# Interface mutations in a nanobody designed against an NttA domain-containing protein

Target, a T2SS substrate NttA domain-containing protein from Pseudomonadota: MNVFNFGRMAGCLFLTVSIPAMANEVSREDWMNGMATALPAYFCKSDQYFRQCFNVTQIECEEMALSTTRICLAQNKNKLPAKLAMPDDGRQWGTVIGRCAGSAYGVSLHKKAVNSSKCNNADNWK

Starting binder, a 118-residue nanobody (VHH): QVQLVESGGGLVQAGGSLRLSCVVSGSIDDNANRGWYRQAPGKQRELVAAIVTDDLTLYVDSVKGRFTISKDNAKKTVYLQMNSLKPEDTADYFCNLLNFFNRGLSVWGQGTQVTVSS

Structure prediction before any mutation:
């Protein structure tokens, strides 16, 4: 049982994105566009795991995170509901996309992974 | 503790095929990615293929179209089908379970040697 859930990090970020508080539904297309912006921005903040635990510049981080987010969104497009009920669908699907994008990021940048006690312990990262 | 045992390596002529197998003992973490890496003499270990989700696999460009990674969850086995082998594919091949959210939980096998003669 995982103490640290990567998808919860992505879901939390999505829930703080500027989605109108009055809208209870977001179209799949609008949600996917929002995620393509929000996930790279979140992953690549200077204090985040994907920035600190890979030997990358800000630009390299953002480019890879965007690429993996787009791949993961495309892979899940047909499974996404045509309209997402916020916040619950945003949390659920943000977890799915965030886990996929983070894993693909790590695989793609494996040669740049920083091997340190801080980076190797999930308890150090939110 | 999780252990990985690779098999299926050997000597093969260029153009030939091999199927590598990796049997996992123990429980597989939901966040762990099944992968194959290789290391040629004097080079750093490099990604060959990884299963990111049931629907998403990633390959290094030099093996795309020739190699296929797959899994059999019932047998707890990860496979690498290697077709159209080239001398440049000569390396030690390592199976792994990588957890990029807690790398203390990542697991590597002992490796299996693939030698491709011209």
């Amino acid at each position: 049982m995982n103490v640290f859930n990567f998808g919860r990090m992505a879901g939390c970020l999505f829930l703080t994105v500027s989605i109108p508080a009055m809208a209870n539904e977001v179209s799949r297309e609008d949600w996917m566009n929002g995620m393509a912006t929000a996930l790279p921005a979140y992953f690549c903040k200077s204090d985040q795991y994907f920035r600190q635990c890979f030997n990358v510049t800000q630009i390299e981080c953002e480019e890879m995170a965007l690429s993996t987010t787009r791949i993961c969104l495309a892979q899940n497009k047909n499974k996404l509901p045509a309209k997402l009920a916020m916040p619950d669908d945003g949390r659920q699907w943000g977890t799915v996309i965030g886990r996929c994008a983070g894993s693909a990021y790590g695989v793609s940048l494996h040669k740049k992974a920083v091997n340190s006690s801080k980076c190797n312990n999930a308890d150090n990262w939110k | 503790q999780v252990q990985l045992v690779e098999s299926g390596g050997g000597l093969v002529q260029a153009g030939g095929s091999l199927r590598l197998s990796c049997v996992v003992s123990g429980s597989i973490d939901d966040n762990a990615n099944r992968g194959w890496y290789r290391q040629a003499p004097g080079k750093q270990r490099e990604l060959v293929a990884a299963i990111v989700t049931d629907d998403l696999t990633l390959y290094v460009d030099s093996v795309k179209g020739r190699f296929t990674i797959s899994k059999d969850n019932a047998k707890k086995t990860v496979y690498l089908q290697m077709n159209s082998l080239k001398p440049e594919d000569t390396a030690d091949y390592f199976c792994n379970l990588l957890n990029f959210f807690n790398r203390g939980l990542s697991v590597w096998g002992q490796g299996t040697q693939v030698t491709v003669s011209s």

The target site is largely helical. It includes aromatic residues (Phe6, Tyr49, Phe50), a stretch from Ile71 to Lys79, and another from Val96 to Lys111 that is rich in small side chains. Target loop residues Phe4, Phe54 and Ala113 to Asn115, with helical Cys119 and Asn120, also contribute. Numbering is sequential along each chain, rather than by an antibody scheme.

All structures and outcomes are model predictions, and none has been tested experimentally. Each trial mutates the best binder so far, the incumbent, and is compared with it. The starting design cannot be placed reliably on the target.

## Trial 1. F101Q

F101Q in the binder's CDR3 is predicted to weaken binding. A polar amide replaces an aromatic ring, but neither design has a reliable placement, so contacts cannot explain the decline. The starting design stays.

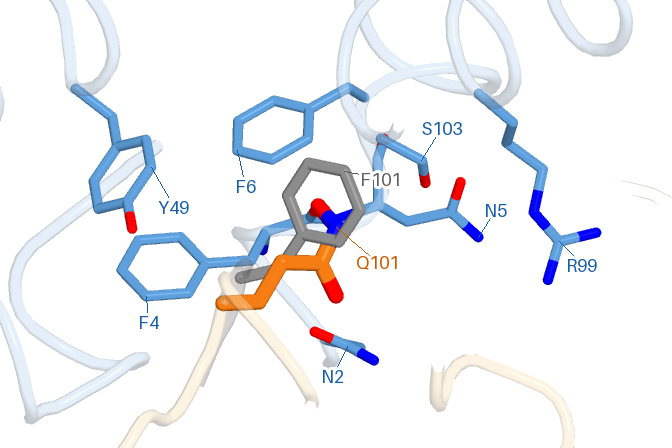
F101Q near target Phe4, Phe6 and Tyr49, with the old side chain gray, the new one orange and target residues blue. Dashes in these pictures mark polar contacts in a single prediction; the description keeps to bonds found in a majority of the models.

## Trial 2. R103K

Against the target, the R103K variant is predicted to perform worse than the incumbent. This CDR3 mutation keeps the positive charge but removes the guanidinium group. Both placements are again too uncertain to interpret, and arginine stays.

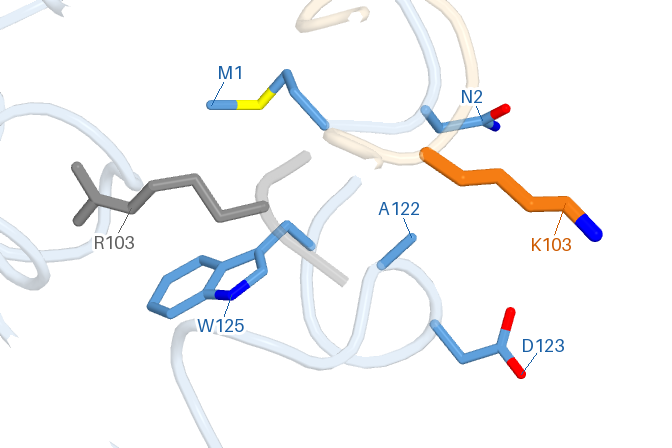
R103K near target Ala122, Asp123 and Trp125, with the old binder overlaid on the new pose.

## Trial 3. L56V

The modeled complex suggests that L56V greatly tightens binding. The binder now has a well-defined placement, with CDR2 Val56 resting against target Gln75 and Cys100. The shorter, β-branched side chain plausibly fits between these helical stretches where leucine does not. L56V is carried forward.

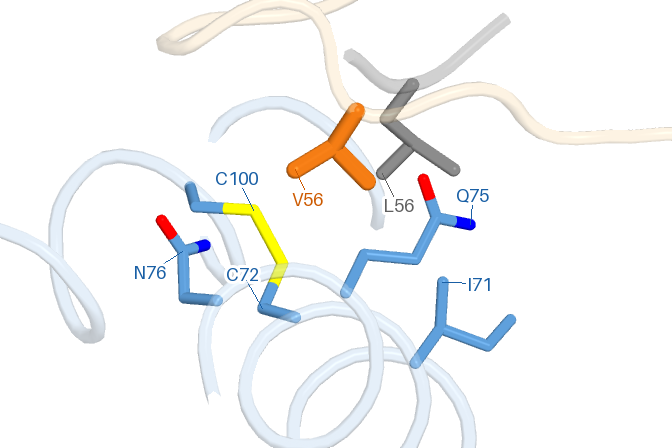
L56V among target Ile71, Gln75 and Cys100.

## Trial 4. R103K+S106F

The predicted affinity of R103K+S106F is far lower than the incumbent's. In CDR3, binder Arg103 only grazes target Ala113, Val114 and Asn120, and binder Ser106 grazes target His110. The variant loses its defined placement. A bulky ring may crowd this edge, although lysine was also unfavorable alone. Both mutations are dropped.

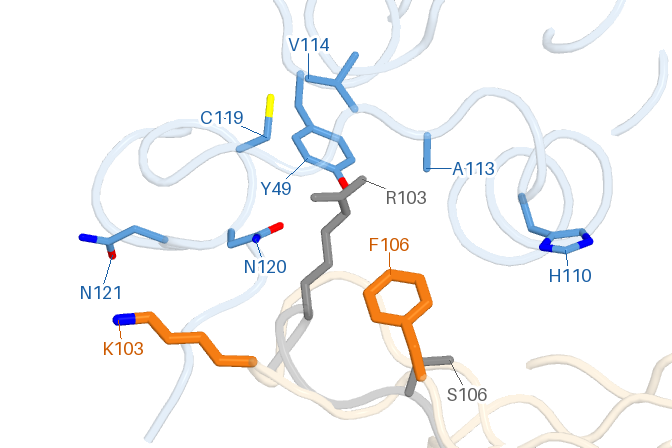
R103K+S106F near target His110, Val114 and Asn120.

## Trial 5. V56L+T57P

V56L+T57P in CDR2 is predicted to weaken binding sharply. Binder Val56 lies against target Gln75 and Cys100, while the backbone of binder Thr57 hydrogen-bonds to that glutamine. The variant cannot be placed reliably. Proline restricts the backbone and lacks an amide hydrogen, but reverting to leucine could alone account for the loss. Neither is kept.

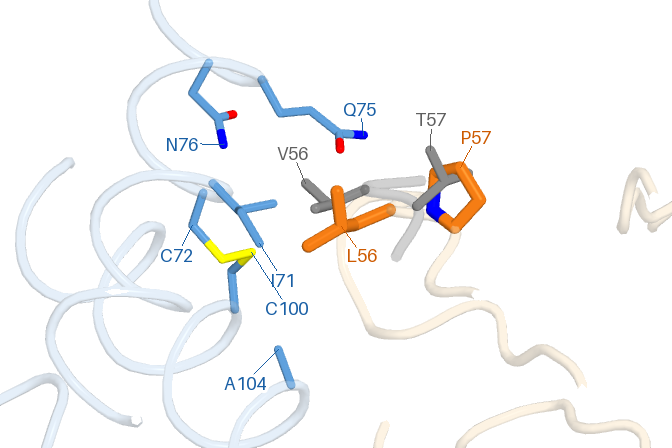
V56L+T57P near target Ile71, Gln75 and Cys100.

## Trial 6. V56I

The V56I variant is expected to perform far worse than the incumbent. Isoleucine preserves valine's branching and adds just one carbon, yet no dependable complex emerges. Together with the leucine result, this suggests little spare room beside target Gln75 and Cys100. Valine stays.

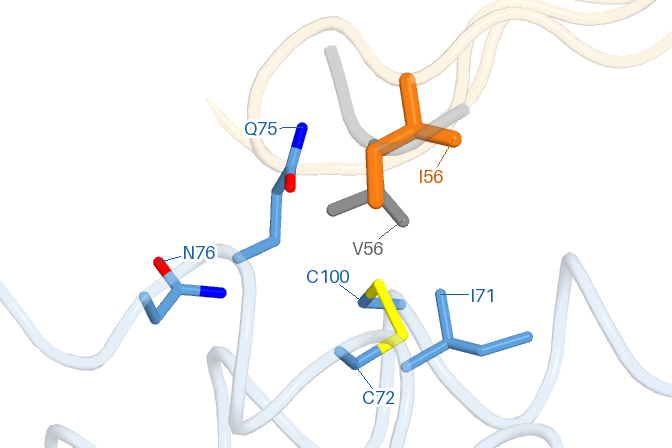
V56I beside target Cys72, Gln75 and Cys100.

## Trial 7. F100L+R103P

Modeling suggests that F100L+R103P tightens binding. In CDR3, binder Phe100 rests on target Gly106, whereas leucine also reaches target Phe4 and Ser103. Binder Pro103 settles against target Asn120, replacing arginine's glancing contacts. Better fit and a stiffer loop may outweigh a lost hydrogen bond from framework Tyr37 to the target Val107 backbone. Both mutations are carried forward, their contributions unseparated.

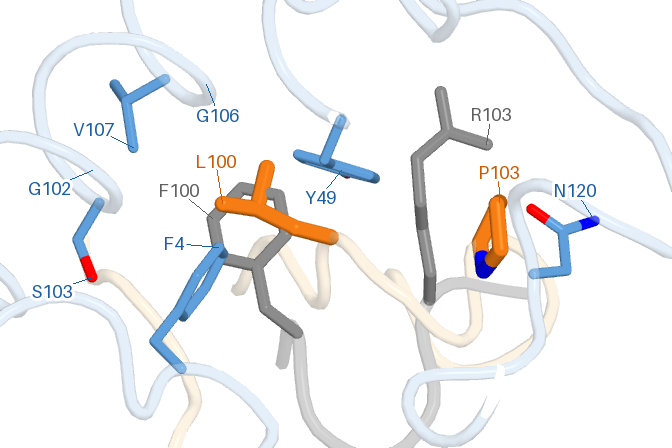
F100L+R103P near target Phe4, Ser103, Gly106 and Asn120, with the old binder overlaid on the new pose.

## Trial 8. A32S+N99E+G104N

The computed affinity of A32S+N99E+G104N is about the same as the incumbent's. Binder positions 32 (CDR1) and 99 (CDR3) make no persistent target contact before or after, and the new Asn104 merely brushes target Asn120. Changes elsewhere appear to cancel: for example, binder Tyr37 regains its hydrogen bond, while binder Leu58 loses contact with target Val107. The incumbent stays.

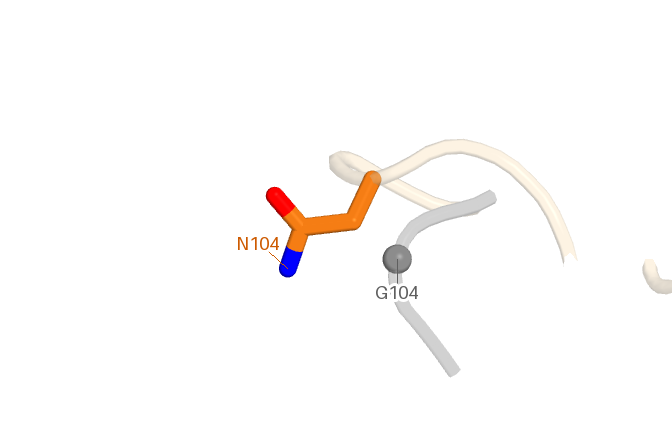
G104N, with no target residue close enough to be drawn.

## Trial 9. L58F

L58F in CDR2 is predicted to weaken binding greatly. Binder Leu58 sits against a nonpolar patch of target Ile71, Ala104 and Val107. Phenylalanine leaves the binder without a reliable placement, probably because its larger, rigid ring fits the patch poorly. Leucine stays.

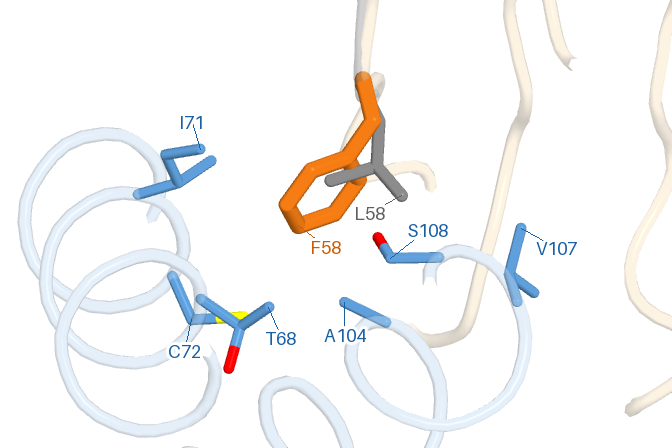
L58F near target Ile71, Ala104 and Val107.

## Trial 10. D54F+V56A

The D54F+V56A variant is predicted to perform worse than the incumbent. In CDR2, binder Asp54 skims target Asn76, Lys79 and Val96, whereas phenylalanine lies firmly against target Val96, Arg99 and Cys100. Alanine, however, makes only faint contact where binder Val56 fitted closely. Hydrogen bonds from binder Thr57 to target Gln75 and binder Gln44 to target Lys111 disappear. The added ring apparently does not offset these losses, and the pair is dropped.

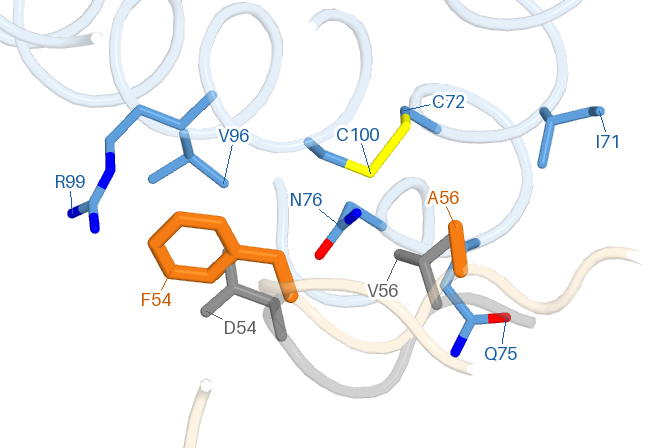
D54F+V56A near target Gln75, Val96, Arg99 and Cys100.

## Trial 11. L98G+N99E+G104N

The modeled complex suggests that L98G+N99E+G104N, all in CDR3, greatly tightens binding. Glycine gives up binder Leu98's contacts with target Val107 and His110, and position 99 still makes no lasting contact. Unlike the glycine it replaces, binder Asn104 engages the target, hydrogen-bonding to the Val114 backbone and resting against Asn115. The backbones of binder Leu100 and Phe101 gain hydrogen bonds to target Ser103 and Tyr49, respectively, although a few contacts elsewhere are lost.

N99E and G104N gave no net gain alongside A32S in trial 8, so Gly98 may let the loop settle differently, though L98G is not tested alone. All three mutations are carried forward.

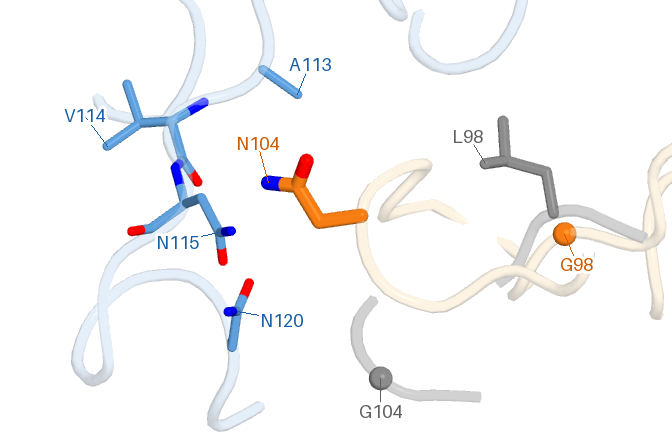
G104N and L98G, with target Val114, Asn115 and Asn120 drawn and the old binder overlaid on the new pose.

## Trial 12. V56I+L58I+N104H

The predicted affinity of V56I+L58I+N104H is far lower than the incumbent's. The mutations alter both close-fitting CDR2 side chains and replace the CDR3 amide that bonds to target Val114. No reliable placement remains. V56I had this effect alone, so little can be inferred about the other two. None is kept.

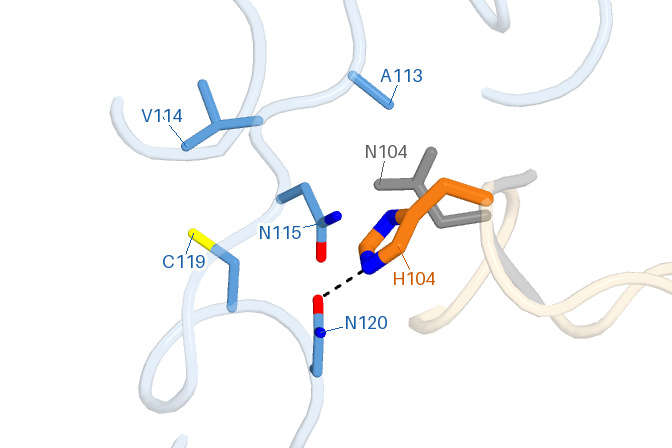
N104H near target Val114, Asn115 and Asn120.

## Trial 13. D55Q

D55Q in CDR2 is predicted to weaken binding. Binder Asp55 only brushes target Gln75, while the longer, neutral glutamine hydrogen-bonds to target Lys79. However, binder Thr53 loses its hydrogen bond to the target Cys100 backbone, which may be the more valuable interaction. Aspartate stays.

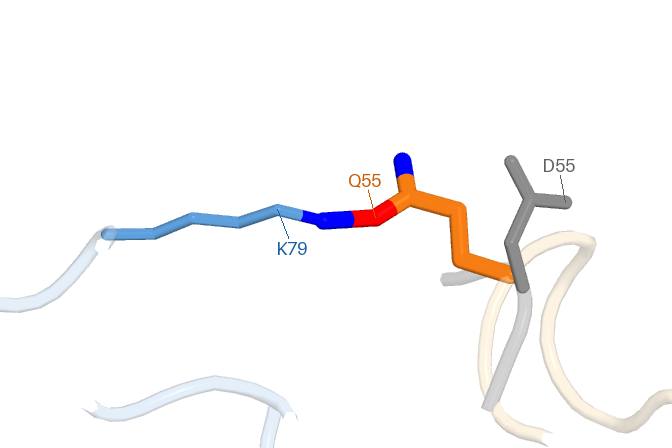
D55Q beside target Lys79.

## Trial 14. F101L

The F101L variant is expected to perform far worse than the incumbent. Binder Phe101 nestles among target Phe4, Tyr49, Phe50, Arg99, Gly102 and Ser103. Leucine keeps the backbone hydrogen bond to target Tyr49, but its side chain reaches only that tyrosine and target Phe6. Neighboring binder Leu100 and Asn102 also lose their hydrogen bonds. The ring seems to both fill an aromatic pocket and hold CDR3 in position, and it is retained.

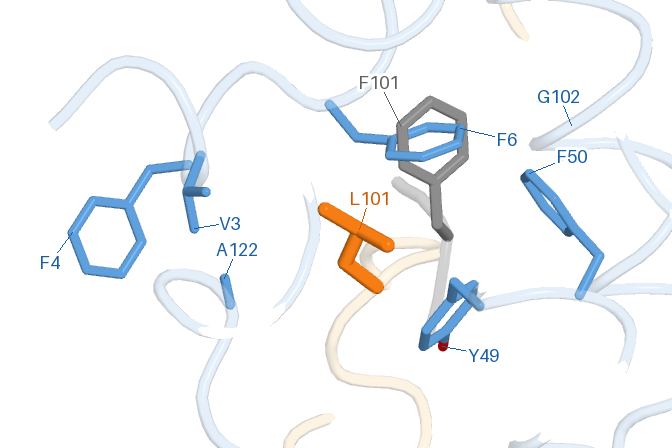
F101L among target Phe4, Phe6, Tyr49 and Phe50.

## Trial 15. V52T+T57A+L100V

Modeling suggests that V52T+T57A+L100V loosens binding sharply. Binder Val52 in CDR2 lies against target Ser103 and Ala104, while the backbones of binder Thr57 and Leu100 bond to target Gln75 and Ser103, respectively. The variant has no dependable placement. Burying a hydroxyl at position 52 may be costly, but the effects cannot be separated. The incumbent stays.

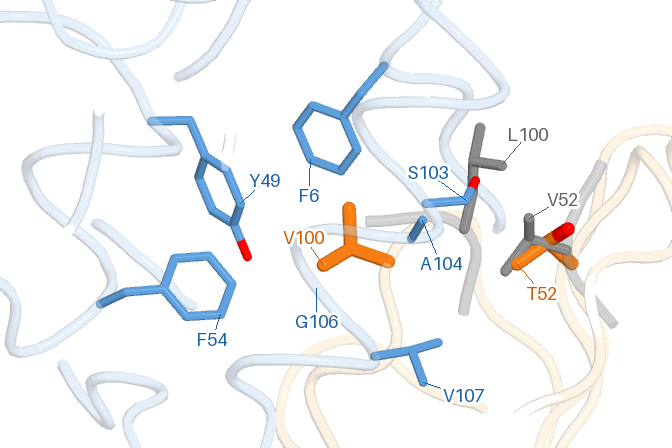
L100V and V52T near target Ser103, Ala104 and Val107.

## Trial 16. F101L+N102Q

The computed affinity of F101L+N102Q is far lower than the incumbent's. Binder Leu101 keeps its backbone bond to target Tyr49 and touches target Ala122, but loses most of the ring's contacts. Binder Gln102 only grazes target Asn120, to which asparagine hydrogen-bonds. F101L alone already broke that bond and caused a large decline, so glutamine's effect is unclear. Both are dropped.

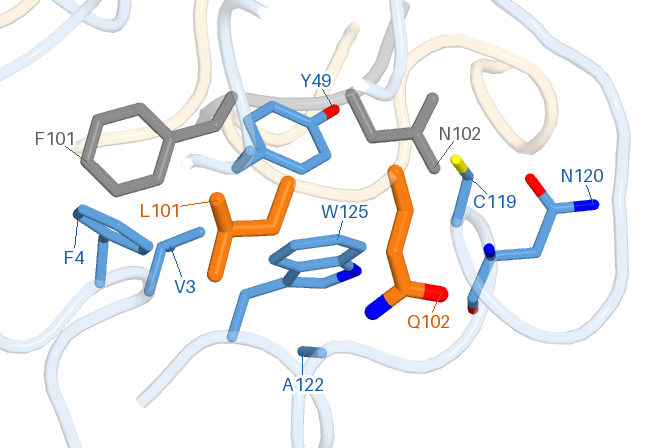
F101L+N102Q near target Tyr49, Asn120 and Ala122.

## Trial 17. L100G+N102G

L100G+N102G in CDR3 is predicted to weaken binding greatly. The hydrogen bonds from binder Leu100 to target Ser103 and binder Asn102 to target Asn120 give way to faint contacts. Binder Asn104 gains a bond to target Asn120, but binder Phe101 loses its backbone bond and CDR2 loses some nonpolar contact. Glycines on both sides of the ring probably make the loop too flexible. The incumbent stays.

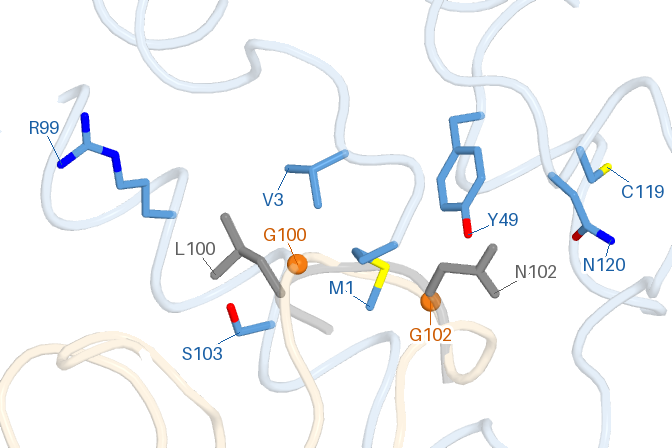
L100G+N102G near target Tyr49, Ser103 and Asn120.

## Final design

The best design is that of trial 11, carrying L56V+L98G+N99E+F100L+R103P+G104N. It has a confidently modeled interface and is predicted to bind far better than the start.

Final sequence: QVQLVESGGGLVQAGGSLRLSCVVSGSIDDNANRGWYRQAPGKQRELVAAIVTDDVTLYVDSVKGRFTISKDNAKKTVYLQMNSLKPEDTADYFCNLGELFNPNLSVWGQGTQVTVSS

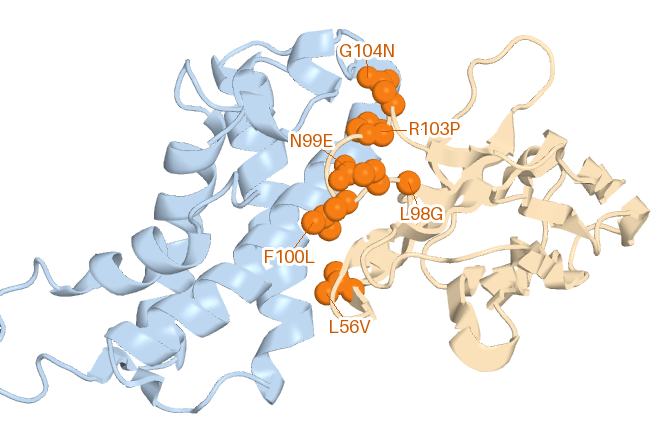
The final complex, with the target pale blue, the binder pale orange and side chains that differ from the start as orange spheres.

## What the predictions favor

In CDR2, the predictions favor closely sized aliphatic side chains: binder Val56 against target Gln75 and Cys100, Leu58 against target Ile71, Ala104 and Val107, and Val52 against target Ser103 and Ala104. Binder Thr53 and the Thr57 backbone add hydrogen bonds. Outside this loop, binder Asn33 and Leu47 rest on target Val107, and binder Tyr37 on target His110.

In CDR3, they favor an aromatic ring at binder position 101, beside target Phe4, Tyr49 and Phe50, with Leu100 bonding through its backbone to target Ser103. Binder Pro103 lies against target Phe54, Gly106, His110 and Ala113. Short amides at binder positions 102 and 104 bond to target Asn120 and the Val114 backbone, respectively, and binder Leu105 rests on target Asn120. Binder Gly98 may permit this arrangement, although these CDR3 gains arose only in combinations.

The predictions disfavor leucine or isoleucine at binder position 56, phenylalanine at 58, loss of the ring at 101, and paired glycines flanking that ring. New contacts at positions 54 and 55 bring no predicted gain in variants that lose CDR2's existing hydrogen bonds.